Editing a minibinder against NADH-quinone oxidoreductase subunit C

The target is bacterial NADH-quinone oxidoreductase subunit C: MTSVEIYEHLRERMPDAVVGYEANSAQPAILIDAEEVFELALLLRDSEKLSFDRLLVISGVDWEGYDEKGKGKHRKIAQYGEDGKPNDPGPEGTGDLGLYWYLHSMKYRHSIALKARIARGRASAPSLATIWPTAAWAEREIFDFYGIEFSGHPDLRRMFLPEDWEGYPLRKDYPMPARYHDVPLEGLPLAVRENQQSQEEGA

The starting minibinder is: SEEERRKMLQVLQMVMAYYLKQGKPPVFGSKEEYDHMSTDMLRVFEEAYQSALDRGKIKDPEEIRKTKENLRIVKEVLRRR

A model of the two together, with the target as the first chain:
């Protein structure tokens, strides 16, 4: 099936779960309600016509402050409190964060992307770890860097950052710390590599 | 995005540098986790493990063995890309 055929099939079967379709992206995406993703995933895996037996990637994104031109209608970026939580989480259900799921069927050799907006203040989505085992690691990574909780995850904890790290560094309103314990951010090798990458990319 | 990649690498480098100063092995990933990491993240882990071995600050033979094994795995994953 093509991506638009899959979209039409899902819209017919689960109309409350399917919000829309992005046809003109580099990778077409089905827009969904994140709260319905577990049931939608069961349909995608178990339907004879669909047979999505592979979850290739789950990606997090922060839509707040996103502006292709560095400007826009985005709200003032929320600051984090002493507890590491946002001071102004924004409207519920408006999708301040986002999730992408990339799926593949080995049987039909077709692929789709699912896309959902996640409310920043109560950032959560159902875990897909019981449907596709590879979700367990990807969801931990997204939790670690974005602070999206995955309900029903068998072992949700930070993946790369230590437990005493405060906040979620890939959120756009996260102030990068000047140091972690006695290690300053300034002078790390990445700063040198960043300059080299910029020069090479500009060439 | 490039800004997100830069922030992630900066954070990981700060954490890895702290563990090196403590004379502790860097955080170890699983084989499955290394397979899912970006090339840039794997290179941060590679450099951290190599520095830990080169400086000789890790004294526990088991920690040294784990560091060598994880460095080998990270290099193998990088080679396949």
């Amino acid at each position: 099936m093509t991506s638009v055929e899959i979209y039409e099939h899902l819209r017919e079967r689960m109309p409350d779960a399917v919000v829309g379709y992005e046809a003109n992206s580099a990778q077409p995406a089905i827009l969904i309600d994140a709260e319905e993703v577990f049931e939608l995933a069961l349909l995608l895996r178990d339907s004879e016509k669909l047979s999505f037996d592979r979850l290739l990637v789950i990606s997090g994104v922060d839509w707040e402050g996103y502006d292709e031109k560095g400007k826009g209608k985005h709200r003032k970026i929320a600051q984090y409190g002493e507890d590491g939580k946002p001071n102004d989480p924004g409207p519920e259900g408006t999708g301040d964060l986002g999730l992408y799921w990339y799926l593949h069927s080995m049987k039909y050799r077709h692929s789709i992307a699912l896309k959902a907006r996640i409310a920043r203040g109560r950032a959560s989505a159902p875990s897909l770890a019981t449907i596709w085992p590879t979700a367990a690691w990807a969801e931990r990574e997204i939790f670690d860097f974005y602070g999206i909780e995955f309900s029903g995850h068998p072992d949700l904890r930070r993946m790369f950052l230590p437990e005493d790290w405060e906040g979620y560094p890939l959120r756009k309103d996260y102030p990068m710390p000047a140091r972690y314990h006695d290690v300053p951010l300034e002078g790390l090798p990445l700063a040198v590599r960043e300059n080299q990458q910029s020069q090479e990319e500009g060439a | 995005s490039e800004e997100e990649r830069r922030k992630m690498l900066q954070v990981l480098q700060m954490v890895m540098a702290y563990y090196l100063k403590q004379g502790k092995p860097p955080v170890f990933g699983s084989k499955e986790e290394y397979d899912h990491m970006s090339t840039d993240m794997l290179r941060v882990f590679e450099e951290a493990y190599q520095s830990a071995l080169d400086r000789g600050k890790i004294k526990d033979p088991e920690e040294i063995r784990k560091t060598k094994e994880n460095l080998r795995i990270v290099k193998e994953v990088l080679r396949r890309r």

All structures and binding effects described here are computed predictions, and none has been measured.

The first variant makes the edits M14A and Y18W in the binder's first helix. M14 lies against target R179, Y180, L185 and L188, and Y18 against target Y180, H181 and V183. Predicted affinity is essentially unchanged, so the starting design stays. A14 reaches only target L185, while W18 keeps the tyrosine's partners, suggesting that another large aromatic ring can cover this loop.

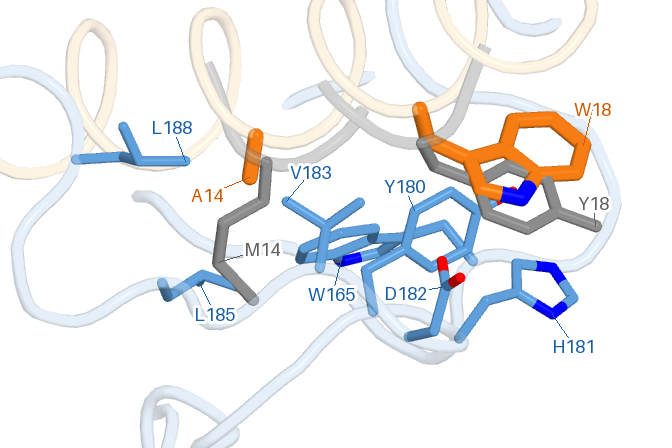
M14A and Y18W near target Y180, H181 and L185, with old side chains in gray, new ones in orange and target residues in blue. Each close-up shows one of several predicted models, with close polar atoms joined by dashes; the text goes by what most predictions agree on, which may be fewer bonds.

M14F and Y18K change the same positions, joined by Y19M at a residue that only grazes target P162. Predicted affinity decreases sharply. The variant cannot be placed reliably on the target, so its contacts are unknown. A rigid ring may fit poorly at 14, or lysine may be a poor substitute for the aromatic face at 18.

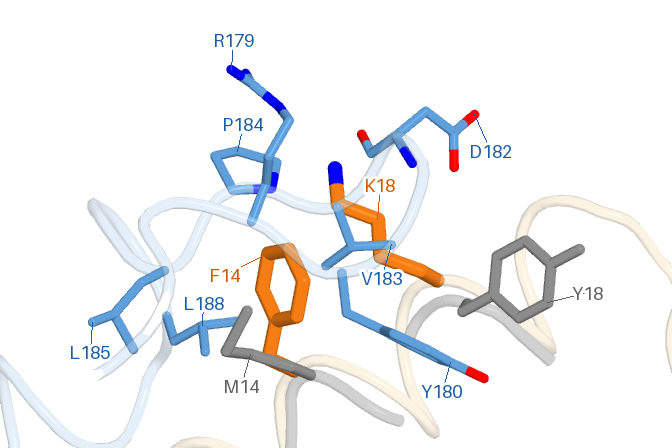
M14F and Y18K, laid onto the earlier design's pose, near target R179, Y180 and L185.

Next come V15M, M37H and M41W. Binder V15 nestles against target P162, W165 and Y180, while M37 in a loop and M41 in the third helix both touch target F160. The combination is predicted to impair binding and yields no dependable pose. Methionine could crowd the valine's site, and the new rings may adapt to target F160 less easily than flexible methionines do.

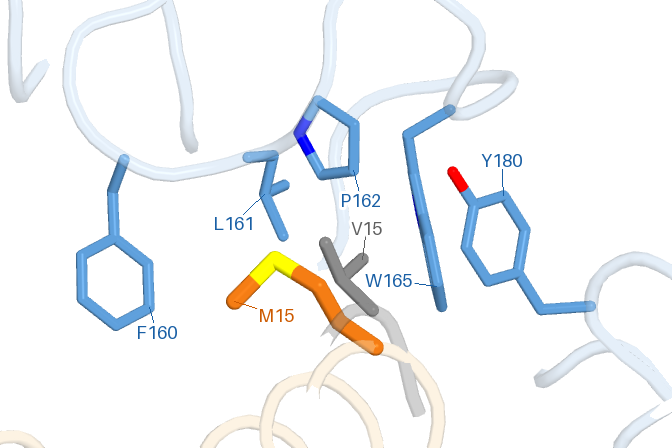
V15M beside target P162, W165 and Y180.

M14Q, M37S and E47Q alter separate patches: binder M14 by target Y180 and L185, M37 on target F160, and E47 in the third helix, which forms a salt bridge with target R193. Predicted affinity decreases greatly, and the binder's placement is uncertain. Polar groups on hydrophobic surfaces and the removal of a charge pair are both plausible causes.

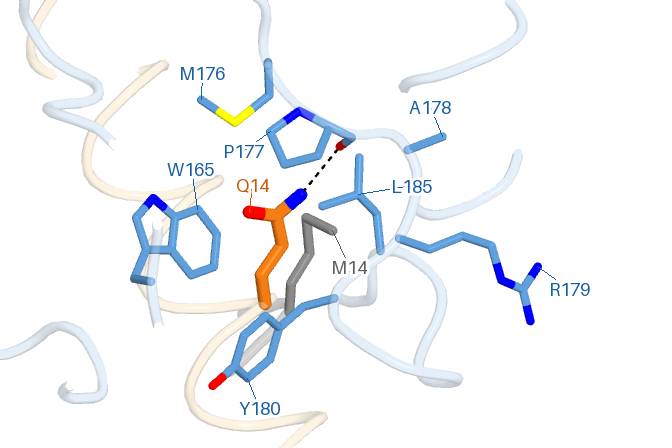
M14Q among target W165, R179, Y180 and L185.

A17E changes a first-helix residue resting on target V183, and V27S a loop residue with no stable target contact. The pair is predicted to improve binding and becomes the best design so far. E17 still touches target V183, with no new salt bridge. Binder F28 gains contact with target F160, while binder Q10 and E33 leave target L190 and M159, respectively. These contacts do not clearly explain the gain or assign it to either edit.

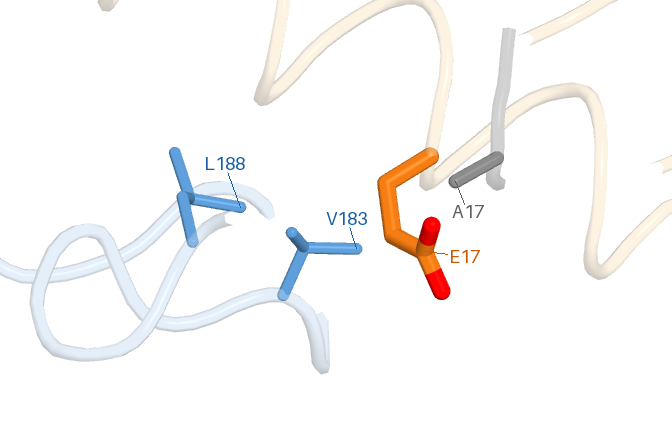
A17E beside target V183 and L188.

On this new background, M14A is combined with A48V and P61E. Binder M14 now touches target W165 as well as its earlier partners, whereas A48 and P61, in the third and fourth helices, have no lasting target contact. Predicted affinity stays about level, and the edits are not kept. The binder shifts, with A14 touching only target L185. Binder S38 gains a hydrogen bond to target E141, while binder Q13 and K21 lose theirs to the target backbone, so gains and losses may cancel.

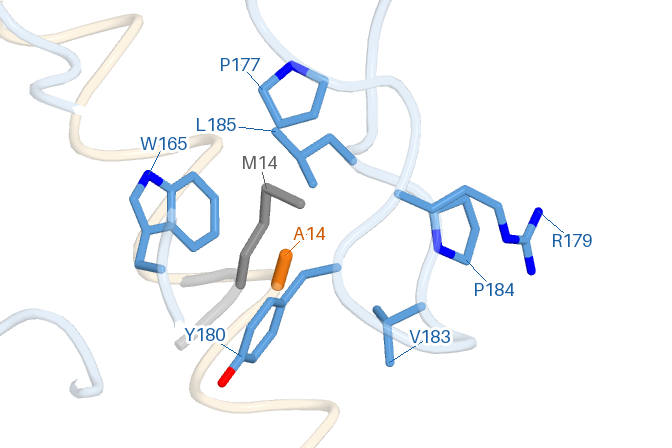
M14A among target W165, Y180 and L185.

Another variant carries R5W, V15T and F45L. Binder R5, in the first helix, makes no steady contact, V15 touches target P162 and W165, and F45, in the third helix, leans on target F160. Predicted affinity increases, making this the best design so far. W5 has no steady partner either, T15 retains only target P162, and L45 just brushes target F160. Elsewhere, binder E4 and M37 gain contact with target L170 and M159, and binder K7 hydrogen-bonds to the backbone of target R171. A smaller residue at 45 may let the binder settle differently, but its effect is not isolated.

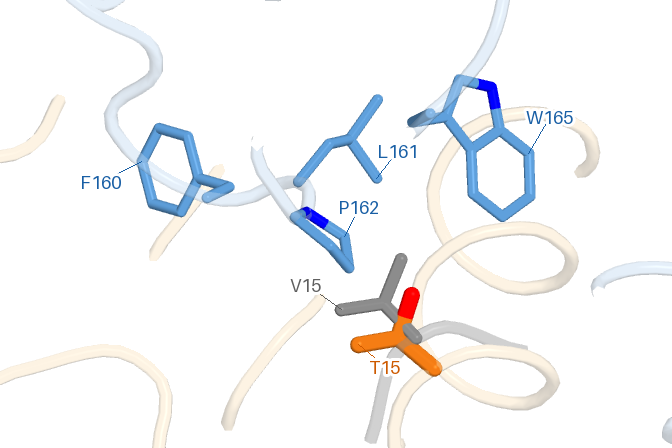
V15T near target L161, P162 and W165.

T15V then restores valine where threonine touches only target P162. This single edit is predicted to improve binding and is carried forward along with W5, E17, S27 and L45. V15 contacts target P162, W165 and Y180. Valine and threonine are similar in size, so the likely advantage is a methyl group in place of a hydroxyl, which is costly to strip of water against these rings. The preceding gain therefore probably comes from R5W, F45L or both, in spite of V15T.

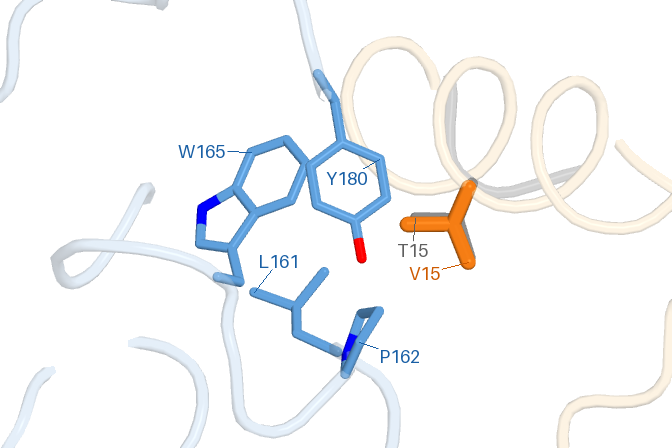
T15V beside target P162, W165 and Y180.

G29E changes a binder loop glycine with no steady partner, and L45F returns phenylalanine where leucine skims target F160. Together they are predicted to impair binding severely. F45 meets target F160 again, but the binder moves: its E4 loses target Y146 and L170, and its L9 loses target L190. The larger ring may displace the first helix, or the loop may need glycine's backbone freedom. A local gain in contact can come with losses far away.

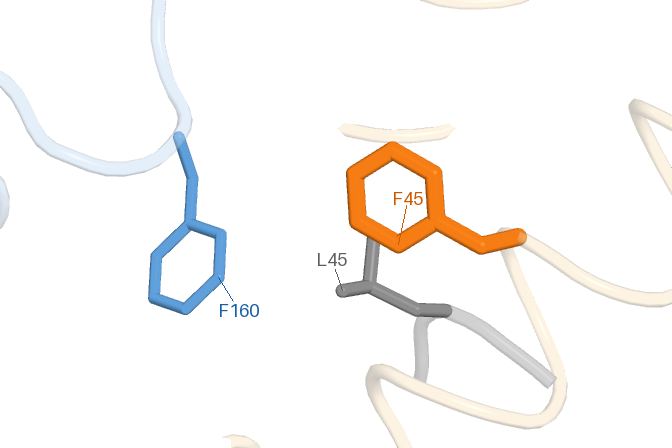
L45F next to target F160.

M14A is now made alone, at a methionine surrounded by target W165, R179, Y180, V183, L185 and L188. Predicted affinity hardly moves, and methionine is retained. A14 touches only target L185, while binder K7 reaches target M176 and binder Q10 hydrogen-bonds to the backbone of target L185. These neighbors may compensate. Even a residue with extensive contacts can be dispensable in the model.

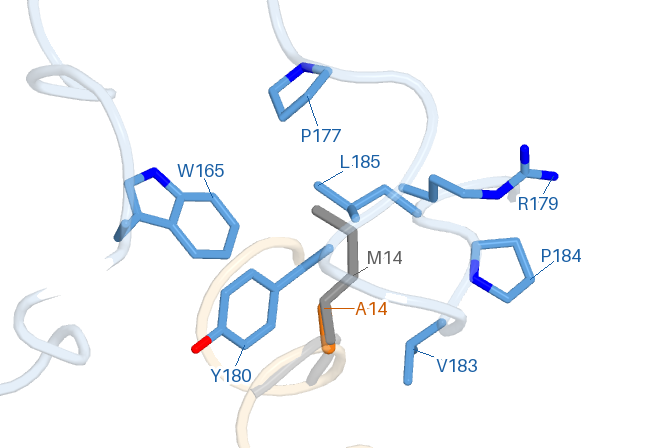
M14A near target W165, R179, Y180 and L185.

The next edits are M8S, Q13H and E47V. In the first helix, M8 sits on target F145 and L170, and Q13 lies along target L188 and P189, hydrogen-bonding to the P189 backbone. Binder E47 pairs with target R193. There is a large decrease in predicted affinity. S8 scarcely reaches its partners, H13 keeps the packing without the hydrogen bond, and V47 touches target R193 but cannot form a salt bridge. Any of these losses could contribute.

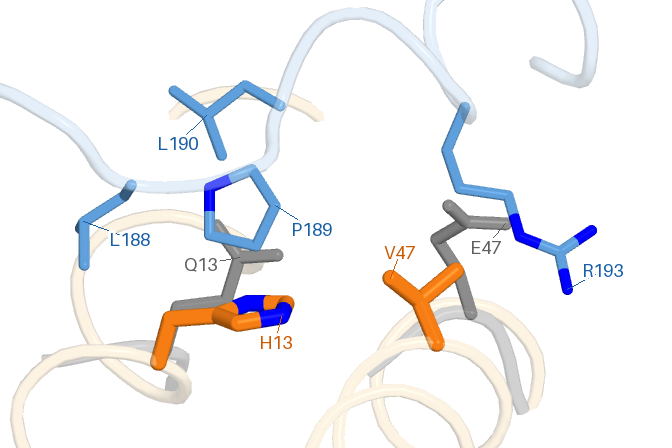
Q13H and E47V with target L188, P189 and R193.

Q13A replaces that same glutamine, and Y18H the tyrosine lying against target Y180 and H181. This variant is predicted to impair binding. A13 touches target L188 and L190 but makes no hydrogen bond, while H18 keeps the tyrosine's partners. The cost may lie in the shortened side chain at 13 or the smaller, more polar ring at 18.

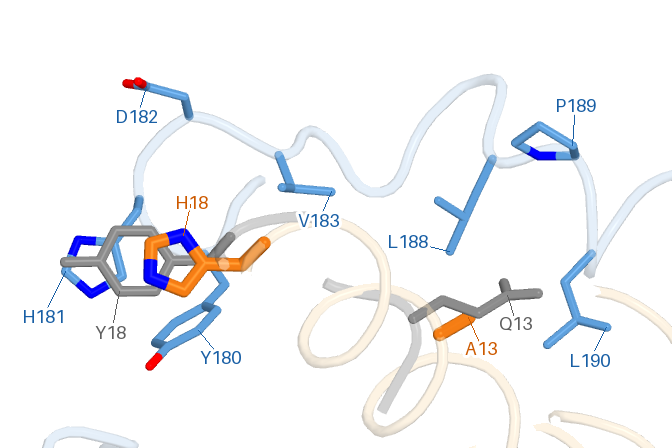
Y18H and Q13A near target Y180, H181, L188 and P189.

Q10R, Q13I and M37Q follow. Binder Q10 touches target L185, Q13 engages target L188 and P189, and M37 covers target M159 and F160. Predicted affinity decreases steeply. R10 extends to target M176 and L190, I13 retains only target L188, and Q37 keeps its neighbors, while binder E4 loses its hydrogen bond to target Y146. Isoleucine cannot replace glutamine's hydrogen bonding, and an amide at 37 probably suits the hydrophobic patch poorly, though neither effect is isolated.

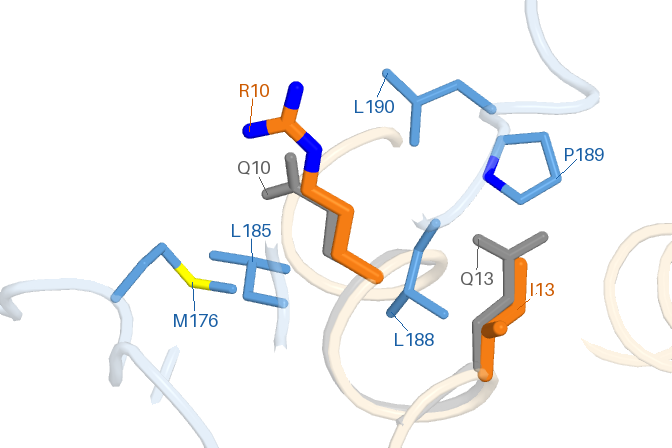
Q10R and Q13I with target M176, L185, L188 and P189.

Y18F removes the hydroxyl from the ring beside target Y180 and H181, and E47N removes the charge facing target R193. The edits are predicted to impair binding greatly. F18 keeps the same partners, but N47 turns to target V192 and hydrogen-bonds to its backbone. Binder L9 and M37 also lose target L190 and M159. The missing salt bridge is a likely cause, consistent with the variants carrying E47Q and E47V, although the hydroxyl may matter too.

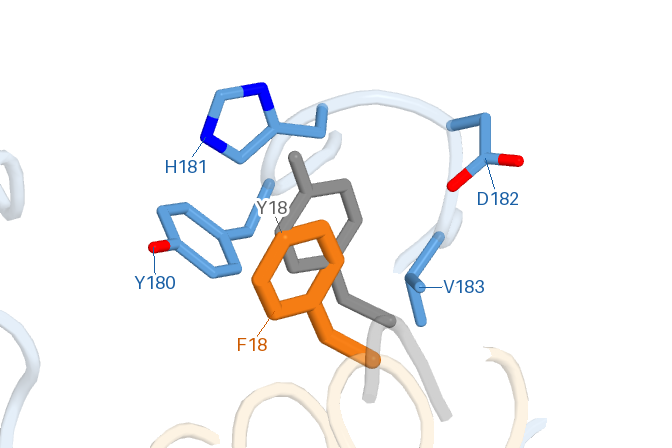
Y18F beside target Y180, H181 and D182.

L12M alters a first-helix leucine at the fringe of target F160 and L161, and F28V a loop phenylalanine resting on target F160. Predicted affinity decreases. M12 now lies against target L161, and V28 still touches target F160. Valine may cover that ring less well than phenylalanine does, but the contacts alone do not account for the result.

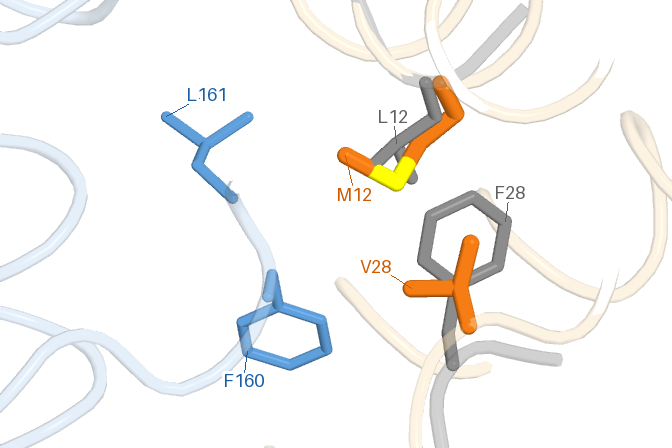
L12M and F28V by target F160 and L161.

Q13E, M14A and Y18H come together along the first helix, where the old residues contact target W165 and the loop running from R179 to P189. The set is predicted to impair binding strongly. In a shifted pose, E13 hydrogen-bonds to the backbone of target L190 and A191, A14 keeps only target L185, and H18 adds a hydrogen bond to target D182. Binder F28 leaves target F160. Since M14A alone is tolerated, suspicion falls on the other edits or their combination. The new bonds may not repay the cost of placing a charge among leucines and proline.

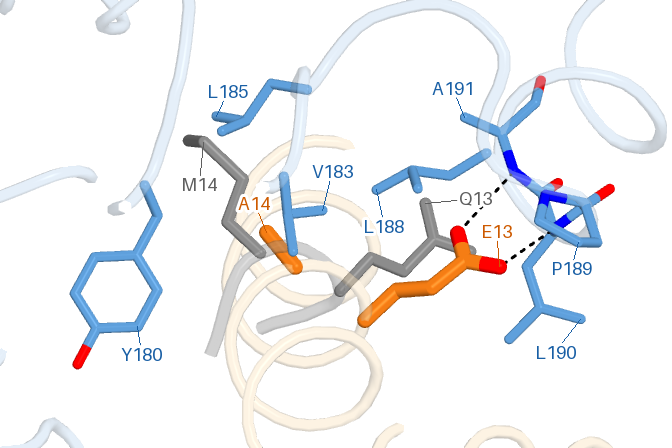
M14A and Q13E near target L185, P189, L190 and A191.

E2D, M14L and K21I also lie in the first helix. Binder E2 has no regular partner, M14 sits among target W165, Y180, L185 and their neighbors, and K21 forms a salt bridge and a backbone hydrogen bond with target D182. Predicted affinity decreases by a wide margin. L14 keeps most partners but loses target L185, and I21 merely grazes target V183. The binder shifts, and its E4, L9 and Q10 lose contacts with target Y146, L190 and L185. The lost charge pair or leucine's branched shape could be responsible.

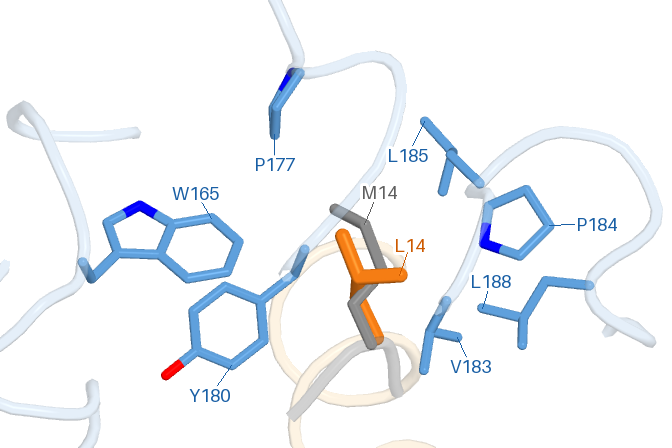
M14L among target W165, Y180, V183 and L188.

The best design overall is the one produced by T15V, which differs from the start by R5W, A17E, V27S and F45L. Its predicted affinity is much higher than the starting design's, and its interface is modelled with confidence.

Its sequence is: SEEEWRKMLQVLQMVMEYYLKQGKPPSFGSKEEYDHMSTDMLRVLEEAYQSALDRGKIKDPEEIRKTKENLRIVKEVLRRR

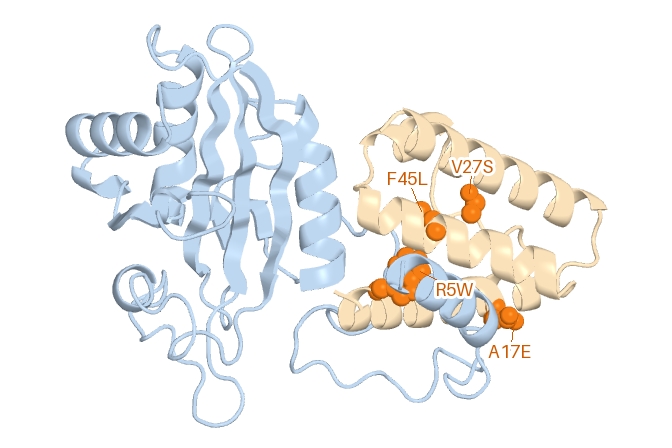
The final complex, with the target in pale blue, the binder in pale orange and side chains that differ from the start as orange spheres.

The predictions favor a binder that lays a largely hydrophobic helix face along the target's loops. Binder M8 meets target F145 and L170, L9 meets target L190, and V11 and V15 sit by target W165. The clearest preference is at 15, where small, nonpolar valine is favored over threonine. Position 18 appears to suit a large aromatic, tyrosine or perhaps tryptophan, against target Y180 and H181. Position 14 accepts methionine or alanine, whereas phenylalanine, glutamine and leucine occur there only in unfavorable combinations. Around target F160, the favored arrangement is hydrophobic F28, M37 and M41 on the binder, with leucine at 45 and glycine kept at 29.

The predictions also favor keeping the polar contacts around these patches: binder E4 with target Y146, Q13 with the backbone of target P189, K21 with target D182, and E47 with target R193. Every variant that replaces Q13 or E47 has lower predicted affinity, although each carries other edits, and Q13's hydrogen bond is lost elsewhere without a net penalty. With that caution, the changes to avoid are removing the charges at 21 and 47, replacing the glutamine at 13, putting polar side chains at 8, 15 or 37, and adding bulk at 15, 41 or 45.